# Antibody Fv variants against thiol reductase thioredoxin

Target, thiol reductase thioredoxin: MSKFGELIDAKVPVLIDFFTEWNEPSVAMNEVIRDVAAALGDKARVIKIDVEKNRELADALRVKGLPTLMIYKAGQMVWRQSGELDANTLITLVQEQA

Starting Fv (heavy chain H: and light chain L:, each numbered sequentially): VH: QVQLQESGPGLVKPSETLSLTCTVSGFSLSGYSLHWVRQAPGKGLEWLGVILPSGITSYNTPFTSRLTISVDTSKNQFSLKLSSVTAADTAVYYCARSKSSAFDHWGQGTLVTVSS VL: EIVLTQSPDFQSVTPKEKVTITCRASQSALSLLHWYQQKPDQSPKLLIKHASTLESGIPSRFSGSGSGTDFTLTINSLEAEDAATYYCQQSVKHPWTFGQGTKLEIK

Co-folded model of the target and the binder:
Amino acid sequence: MSKFGELIDAKVPVLIDFFTEWNEPSVAMNEVIRDVAAALGDKARVIKIDVEKNRELADALRVKGLPTLMIYKAGQMVWRQSGELDANTLITLVQEQA
Amino acid sequence: QVQLQESGPGLVKPSETLSLTCTVSGFSLSGYSLHWVRQAPGKGLEWLGVILPSGITSYNTPFTSRLTISVDTSKNQFSLKLSSVTAADTAVYYCARSKSSAFDHWGQGTLVTVSS
Amino acid sequence: EIVLTQSPDFQSVTPKEKVTITCRASQSALSLLHWYQQKPDQSPKLLIKHASTLESGIPSRFSGSGSGTDFTLTINSLEAEDAATYYCQQSVKHPWTFGQGTKLEIK
């Protein structure tokens, strides 16, 4: 099982933030992602993936715009969106996958 | 069959608390966010707030001091309480569920009139 | 708060015509924009989710397009039963908000 396959192989929803350190919208999402993780605790797995350090994966998933957010449930992508969202909306979206 | 059904008094006096219940069936509360939306007569739709499966709530700004949404999973019900009502709170009140942030099922709505 | 402005507010149309309704967001809604139909004395019904995904059971004459701030609902061959008020709704940022509505009447 690949490293990515292990990350999304969870009993809870997995929220993934694809980012770069130099992308201003990606940096703006750091606080949002921390707030989402704090609110959900162990009811979700929250992961950040640096696109520059994971180019082959990002290309395979066709990550173009940044940030790109994905939600996985039972190993399957059930939602994705490029752009910024607020924490309340992300919490809502993740919990709707539970 | 997914169903949501609002119930509660149709007439509420000014300054009192409006209290409504939404009874749900045909789905598990654990997979959906539960919302209240209202519509004043002849007007558009206004989102009031949500309760998530975890119990987390979020309310529309004008209602943060007056609105409480709660859930009773043992009864398959969630509720709305809106305190200190005025004539401006007269509306049809809908309960709705969301999946992937879209409201895919709505109750039939119940008219609440605020009048002395 | 994201304000959604629909155009037109009202339109009287003949059956079989193509109808276009627009929704403009005051801030980007990304693709988290949904369309509802509300017939008189009925609750809203989801037509289009996530800008362009047709909800199951909705006739294929309905379609949606757009992203960011400009969105369009299209009814390609209007039927008499489509007389209703149509609302857009964003779900990118709490509070979630609706457009003011577009009322379609049939001639």
């Amino acid at each position: 099982m690949s490293k990515f396959g292990e990350l999304i192989d969870a009993k809870v929803p997995v929220l993934i933030d694809f980012f770069t350190e130099w992308n201003e919208p990606s940096v703006a999402m750091n606080e949002v992602i921390r707030d989402v993780a704090a609110a959900l605790g162990d009811k979700a797995r929250v992961i950040k993936i640096d696109v520059e350090k994971n180019r082959e994966l990002a290309d395979a998933l066709r990550v173009k715009g940044l940030p790109t957010l994905m939600i996985y449930k039972a190993g399957q992508m059930v939602w994705r969106q490029s752009g910024e969202l607020d924490a309340n909306t992300l919490i809502t979206l993740v919990q709707e996958q539970a | 069959q997914v169903q949501l059904q609002e119930s509660g008094p149709g007439l509420v006096k000014p300054s009192e608390t409006l209290s409504l219940t939404c009874t749900v069936s045909g789905f598990s509360l654990s997979g959906y966010s539960l919302h209240w939306v209202r519509q004043a007569p002849g007007k558009g739709l206004e989102w009031l707030g949500v309760i998530l499966p975890s119990g987390i709530t979020s309310y529309n700004t004008p209602f943060t001091s007056r609105l409480t949404i709660s859930v009773d999973t043992s009864k398959n019900q969630f509720s709305l309480k809106l305190s200190s009502v005025t004539a401006a709170d007269t509306a049809v009140y809908y309960c709705a569920r969301s999946k992937s942030s879209a409201f895919d099922h709505w109750g039939q709505g119940t008219l609440v009139t605020v009048s002395s | 708060e994201i304000v959604l402005t629909q155009s037109p507010d009202f339109q009287s149309v003949t059956p079989k015509e193509k109808v276009t309704i627009t929704c403009r967001a005051s801030q980007s809604a990304l693709s988290l924009l949904h369309w509802y139909q509300q017939k008189p004395d009925q609750s809203p019904k989801l037509l289009i989710k996530h800008a362009s995904t047709l909800e199951s059971g909705i006739p294929s004459r309905f379609s949606g397009s757009g992203s960011g701030t400009d969105f369009t609902l299209t009814i390609n061959s209007l039927e008499a039963e489509d007389a209703a008020t149509y609302y857009c709704q964003q779900s990118v940022k709490h509070p979630w908000t609706f457009g003011q509505g577009t009322k379609l009447e049939i001639k």

Every structure and binding outcome here is predicted from a model of the interface, not measured.

## 1. L:Leu30→Gly

L:Leu30→Gly weakens the modelled interaction. In the parent sequence, this CDR-L1 leucine rests against target Gln81, Gly83 and Leu85. The variant has no reliable pose, but glycine lacks a side chain, so lost packing is a likely cause.

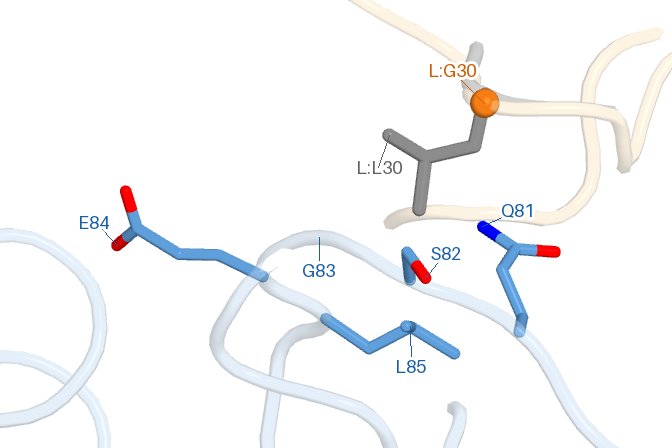
L:Leu30→Gly beside target Gln81, Gly83 and Leu85, with the old side chain gray, the new residue orange and target residues blue. Throughout, dashed lines are the polar contacts of just the one model drawn; the description keeps to bonds found in a majority of the models.

## 2. H:Gly31→Arg/H:Ser100→His/L:Leu30→Gln

With H:Gly31→Arg/H:Ser100→His/L:Leu30→Gln, the modelled interaction gets much weaker. Originally, H:Gly31 grazes target Glu96 and Ala98, H:Ser100 forms a backbone hydrogen bond to Glu96, and L:Leu30 supplies nonpolar packing. The variant cannot be placed with confidence, and no single substitution can be blamed.

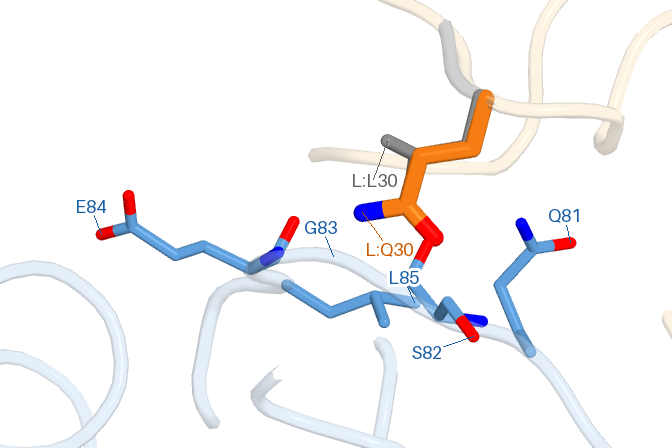
L:Leu30→Gln overlaid on the parent pose, near target Gln81, Gly83 and Leu85.

## 3. H:Lys99→Arg

The CDR-H3 substitution H:Lys99→Arg gives a weaker modelled interaction. Both residues hydrogen-bond to the backbone of target Glu96, but arginine brings its positive charge close to target Lys73. Repulsion may explain why the two basic residues are not interchangeable here.

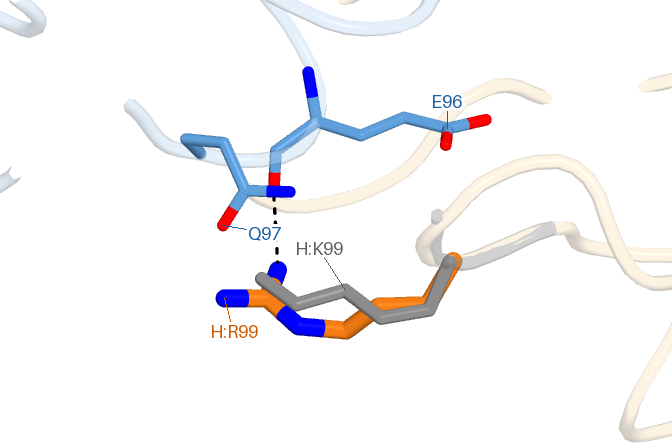
H:Lys99→Arg beside target Glu96 and Gln97.

## 4. H:Ser30→Thr/H:Ser33→Glu/H:Ile56→Asn

Combining H:Ser30→Thr/H:Ser33→Glu/H:Ile56→Asn greatly weakens the modelled interaction. In the parent sequence, H:Ser30 is peripheral, H:Ser33 hydrogen-bonds to target Glu96, and H:Ile56 lies against target Ala39. A new carboxylate beside Glu96 could be repelled, although three simultaneous changes and an uncertain pose leave the cause open.

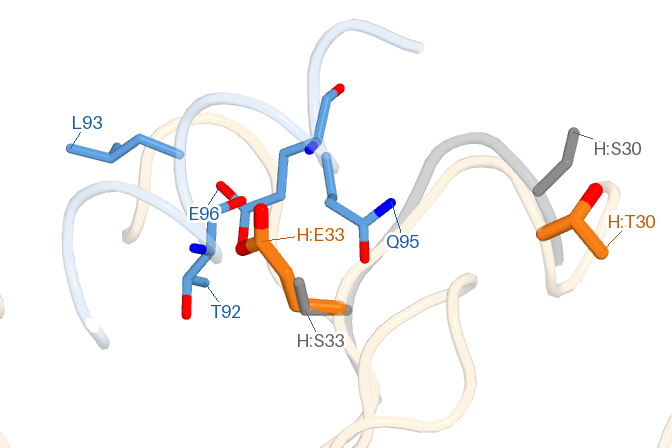
H:Ser33→Glu/H:Ser30→Thr overlaid on the parent pose, near target Thr92, Gln95 and Glu96.

## 5. H:Ser33→Leu

H:Ser33→Leu alone makes the modelled interaction much weaker. The small CDR-H1 serine fits against target Glu96 and hydrogen-bonds to it. No dependable pose emerges for leucine, whose branched side chain may be too bulky for that space.

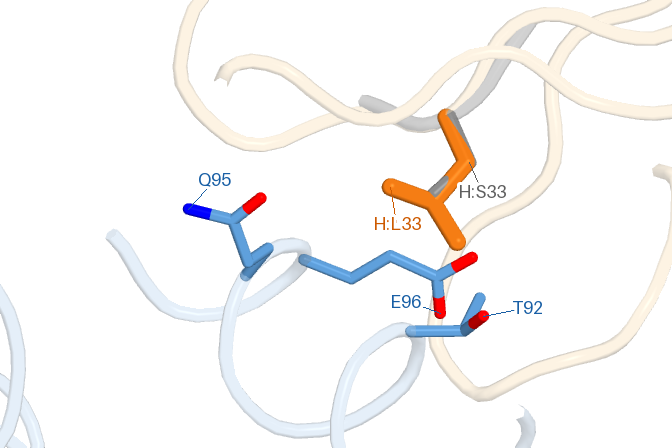
H:Ser33→Leu overlaid on the parent pose, near target Thr92, Gln95 and Glu96.

## 6. H:Ser100→Asn

The modelled interaction gets stronger with H:Ser100→Asn. This CDR-H3 position keeps its backbone hydrogen bond to target Glu96 and adds a bond to Gln97, probably because the amide reaches farther than serine's hydroxyl. Elsewhere, H:Ser54 gains contact with target Lys43. The variant becomes the parent sequence.

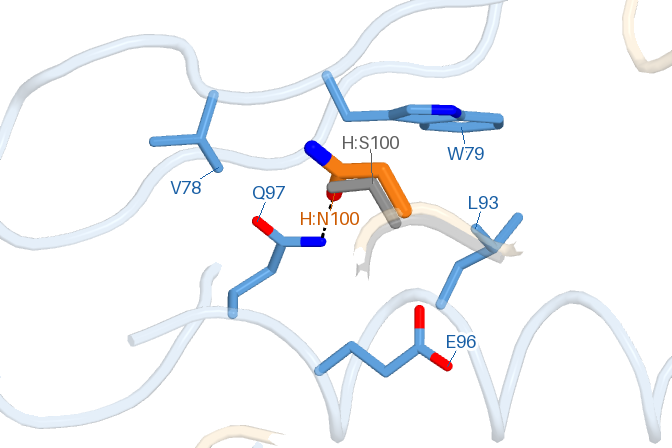
H:Ser100→Asn beside target Trp79, Glu96 and Gln97.

## 7. L:Lys93→Tyr

L:Lys93→Tyr leaves the modelled interaction far weaker. The CDR-L3 lysine lies against target Asp86, where a flexible, positive side chain may suit the acidic surface better than a rigid ring. Without a trustworthy pose for the variant, this remains tentative.

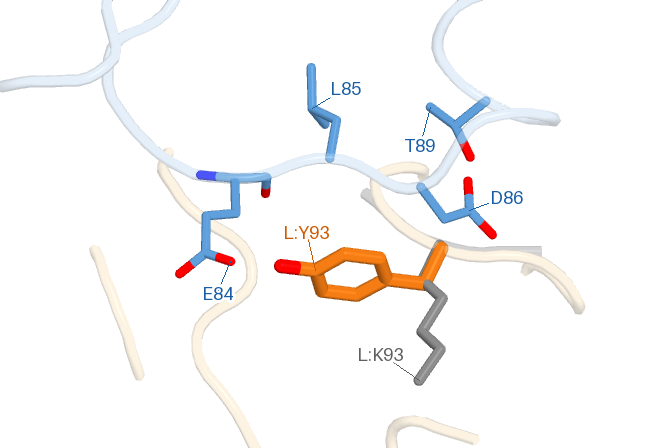
L:Lys93→Tyr overlaid on the parent pose, near target Glu84, Leu85 and Asp86.

## 8. H:Ser101→Leu

H:Ser101→Leu strengthens the modelled interaction. Serine at this CDR-H3 position offers only a backbone hydrogen bond to target Glu96. Leucine keeps it and nestles among target Trp79, Thr89, Thr92 and Leu93, plausibly burying nonpolar surface that serine leaves uncovered.

H:Asn100, L:Leu32 and L:His50 also gain contact with target Trp79, while L:Leu30 loses its contact with Leu85. The substitution is carried forward.

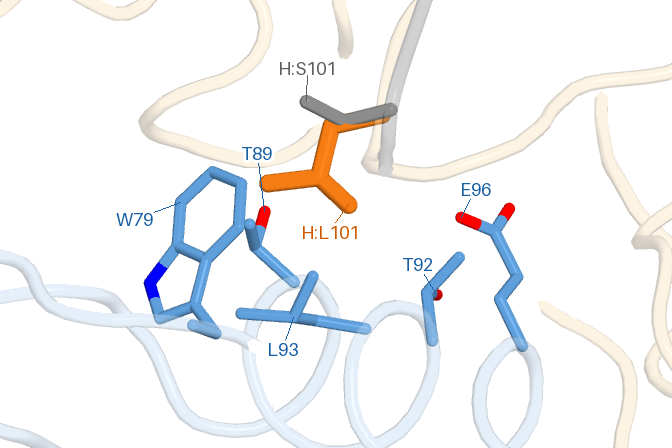
H:Ser101→Leu among target Trp79, Thr89, Thr92, Leu93 and Glu96.

## 9. H:Ser33→Gly/H:Asn100→Phe/L:Ser31→Asn

Together, H:Ser33→Gly/H:Asn100→Phe/L:Ser31→Asn make the modelled interaction stronger. H:Phe100 trades the hydrogen bond to target Gln97 for packing across Val78, Trp79 and Gln97, keeping its backbone bond to Glu96. In CDR-L1, L:Asn31 hydrogen-bonds to target Gln81, which serine only brushes. H:Gly33 gives up serine's bond to target Glu96, while H:Pro53 and H:Ile56 gain contacts with target Ala98 and Ile91, respectively.

The added packing and new bond may outweigh the losses, but the individual contributions are not separated. All three substitutions enter the parent sequence.

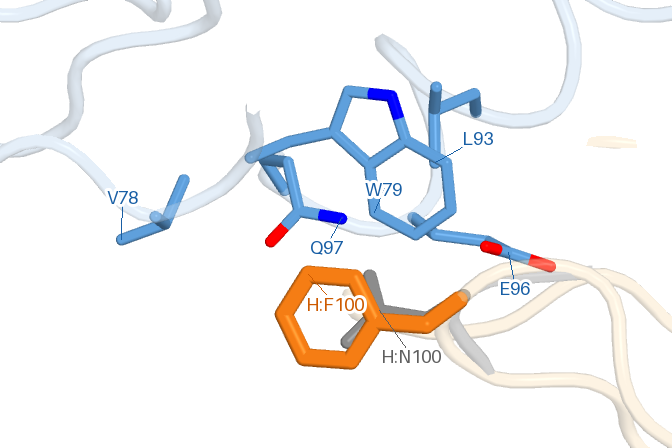
H:Asn100→Phe beside target Val78, Trp79 and Gln97.

## 10. H:Ser30→Phe/H:Lys99→Asn/H:Leu101→Tyr

The variant H:Ser30→Phe/H:Lys99→Asn/H:Leu101→Tyr has a much weaker modelled interaction. It replaces a peripheral serine, the lysine bonded to the backbone of target Glu96, and the leucine seated against Trp79 and Leu93. Tyrosine may crowd that site and asparagine may lack lysine's reach, but the pose is too uncertain to tell.

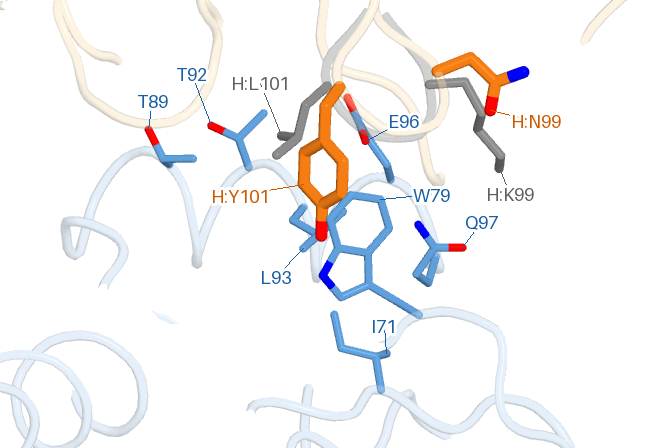
H:Leu101→Tyr/H:Lys99→Asn overlaid on the parent pose, near target Trp79, Leu93 and Glu96.

## 11. H:Ser58→Leu/H:Phe100→Ser/L:Leu30→Gly

With H:Ser58→Leu/H:Phe100→Ser/L:Leu30→Gly, the modelled interaction weakens. H:Leu58 in CDR-H2 turns a marginal contact with target Asn88 into packing. However, H:Ser100 retains only the backbone bond to target Glu96, and L:Gly30 loses contact with Gln81 and Gly83. H:Ile56 also parts from target Ala39, and L:Asn31 loses its bond to Gln81. The gain apparently cannot offset these losses.

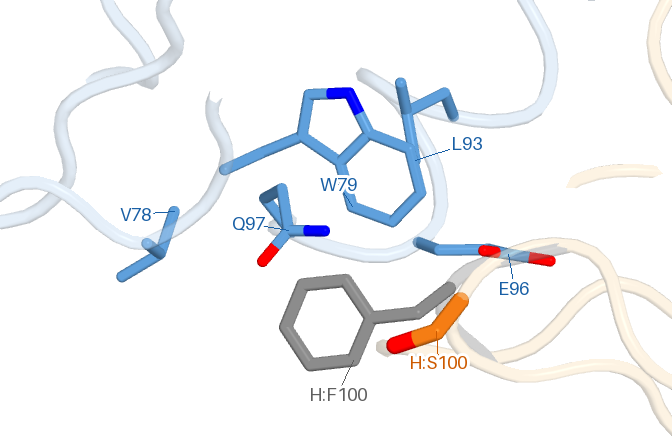
H:Phe100→Ser beside target Val78, Trp79 and Gln97.

## 12. H:Leu101→Asn

H:Leu101→Asn sharply weakens the modelled interaction. Asparagine keeps the backbone bond to target Glu96 and the contact with Leu93, but no longer packs against Trp79, Thr89 or Thr92. L:Leu32 and L:His50 also lose their contacts with Trp79. Since leucine and asparagine have similar shapes, nonpolar character appears to matter here.

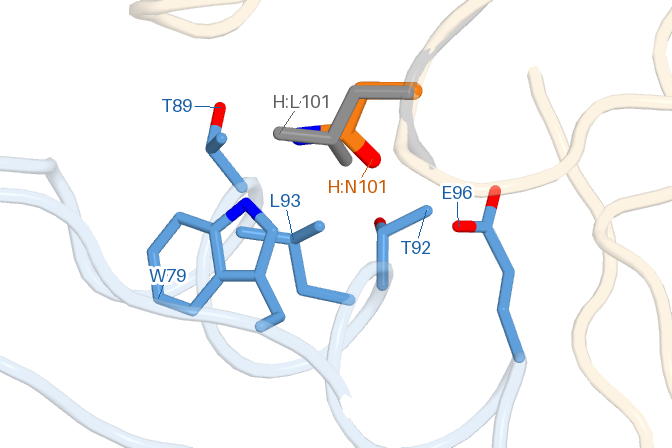
H:Leu101→Asn among target Trp79, Thr89, Thr92 and Leu93.

## 13. H:Gly31→Ser/H:Phe100→Leu/L:Leu30→Gly

Introducing H:Gly31→Ser/H:Phe100→Leu/L:Leu30→Gly yields a far weaker modelled interaction. H:Ser31 stays marginal, like glycine. H:Leu100 retains target Trp79 and the Glu96 bond but loses Val78 and Gln97, and L:Gly30 makes no lasting contact. Also lost are the contacts of H:Pro53, H:Leu101 and L:Asn31 with target Ala98, Trp79 and Gln81, respectively.

Reduced packing probably contributes, though the contacts do not clearly explain why the decline exceeds that of variant 11.

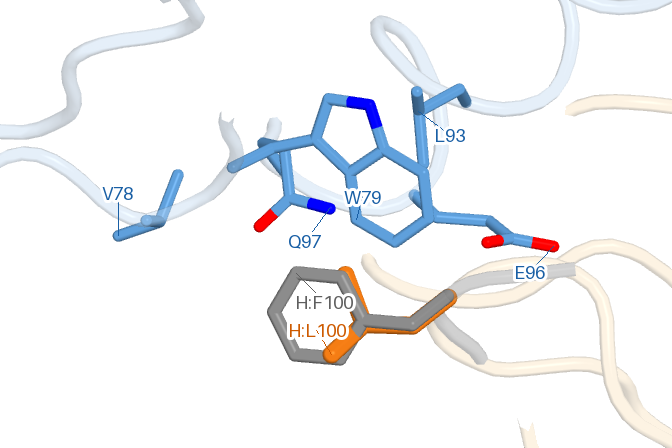
H:Phe100→Leu beside target Val78, Trp79 and Gln97.

## 14. H:Ser30→Leu/H:Tyr32→Arg/H:Ser54→Gly

After H:Ser30→Leu/H:Tyr32→Arg/H:Ser54→Gly, the modelled interaction is much weaker. The two CDR-H1 positions have little target contact before or after. In CDR-H2, glycine forfeits serine's packing against target Lys43 and its backbone and side-chain bonds to Gln95. Nearby H:Leu52, H:Pro53 and H:Ile56 lose target Gln95, Ala98 and Ile91, respectively. A loosened CDR-H2 is plausible, although H:Ser54→Gly is not tested alone.

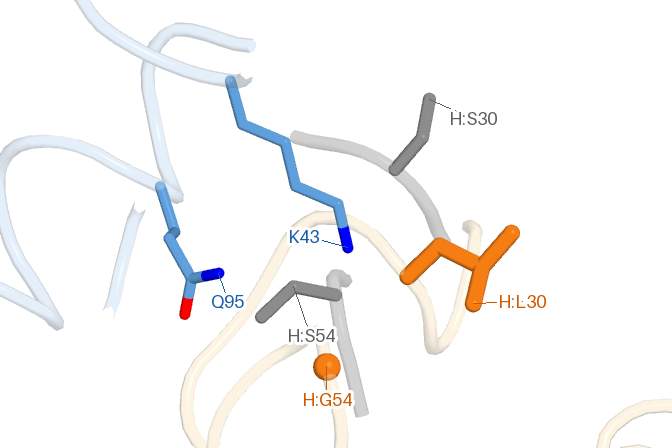
H:Ser54→Gly/H:Ser30→Leu near target Lys43 and Gln95.

## 15. H:Leu52→His

H:Leu52→His greatly weakens the modelled interaction. The CDR-H2 leucine covers target Ile91, Thr92 and Gln95, whereas histidine gains a hydrogen bond to Thr92 but loses Ile91. H:Pro53 also loses its packing against target Gln95 and Ala98, and H:Ser54 its backbone bond to Gln95. The new bond seems poor compensation for disturbing the loop's fit.

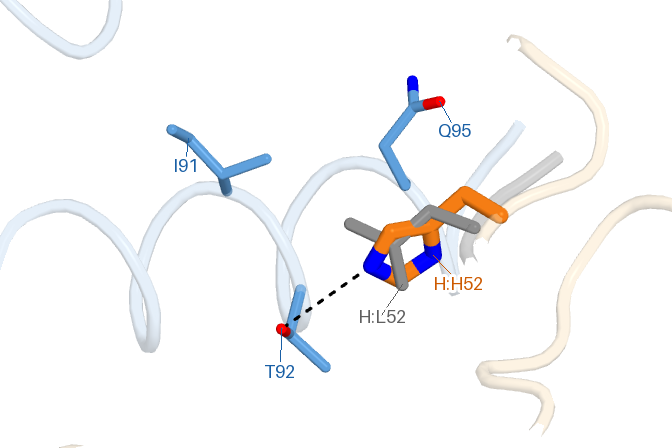
H:Leu52→His beside target Ile91, Thr92 and Gln95.

## Final sequence and predicted preferences

Variant 9 ranks best overall, with a modelled interaction much stronger than that of the starting Fv. It carries H:Ser33→Gly/H:Ser100→Phe/H:Ser101→Leu/L:Ser31→Asn.

Final Fv: VH: QVQLQESGPGLVKPSETLSLTCTVSGFSLSGYGLHWVRQAPGKGLEWLGVILPSGITSYNTPFTSRLTISVDTSKNQFSLKLSSVTAADTAVYYCARSKFLAFDHWGQGTLVTVSS VL: EIVLTQSPDFQSVTPKEKVTITCRASQSALNLLHWYQQKPDQSPKLLIKHASTLESGIPSRFSGSGSGTDFTLTINSLEAEDAATYYCQQSVKHPWTFGQGTKLEIK

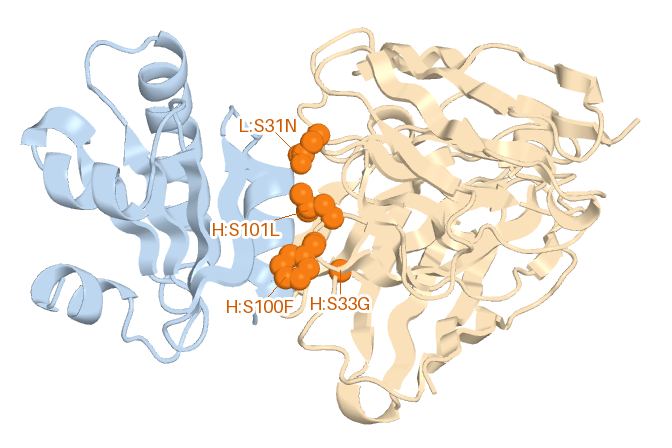
The final complex, with the target pale blue, the binder pale orange and side chains that differ from the start as orange spheres.

The predictions favor a CDR-H3 that hydrogen-bonds to target Glu96, through H:Ser98 to H:Leu101, while covering the nonpolar surface around Trp79. Leucine at H:101 has the clearest support, outperforming both serine and asparagine in single substitutions. At H:100, asparagine improves on serine, while phenylalanine gives broader packing but is supported only alongside H:Gly33 and L:Asn31.

Around this core, the models favor a small residue at H:33, a nonpolar H:Leu52 against target Ile91, and probably a hydrogen-bonding H:Ser54 at Gln95. They also favor L:Leu30 against target Gln81 and Gly83, and L:Lys93 beside Asp86. L:Val92, L:His94 and L:Trp96 supply hydrogen bonds around target Asp86 and Thr89, although alternatives there are untested.

The predictions argue against bulk at H:33, histidine at H:52, arginine at H:99, a polar side chain at H:101, glycine at L:30 and tyrosine at L:93.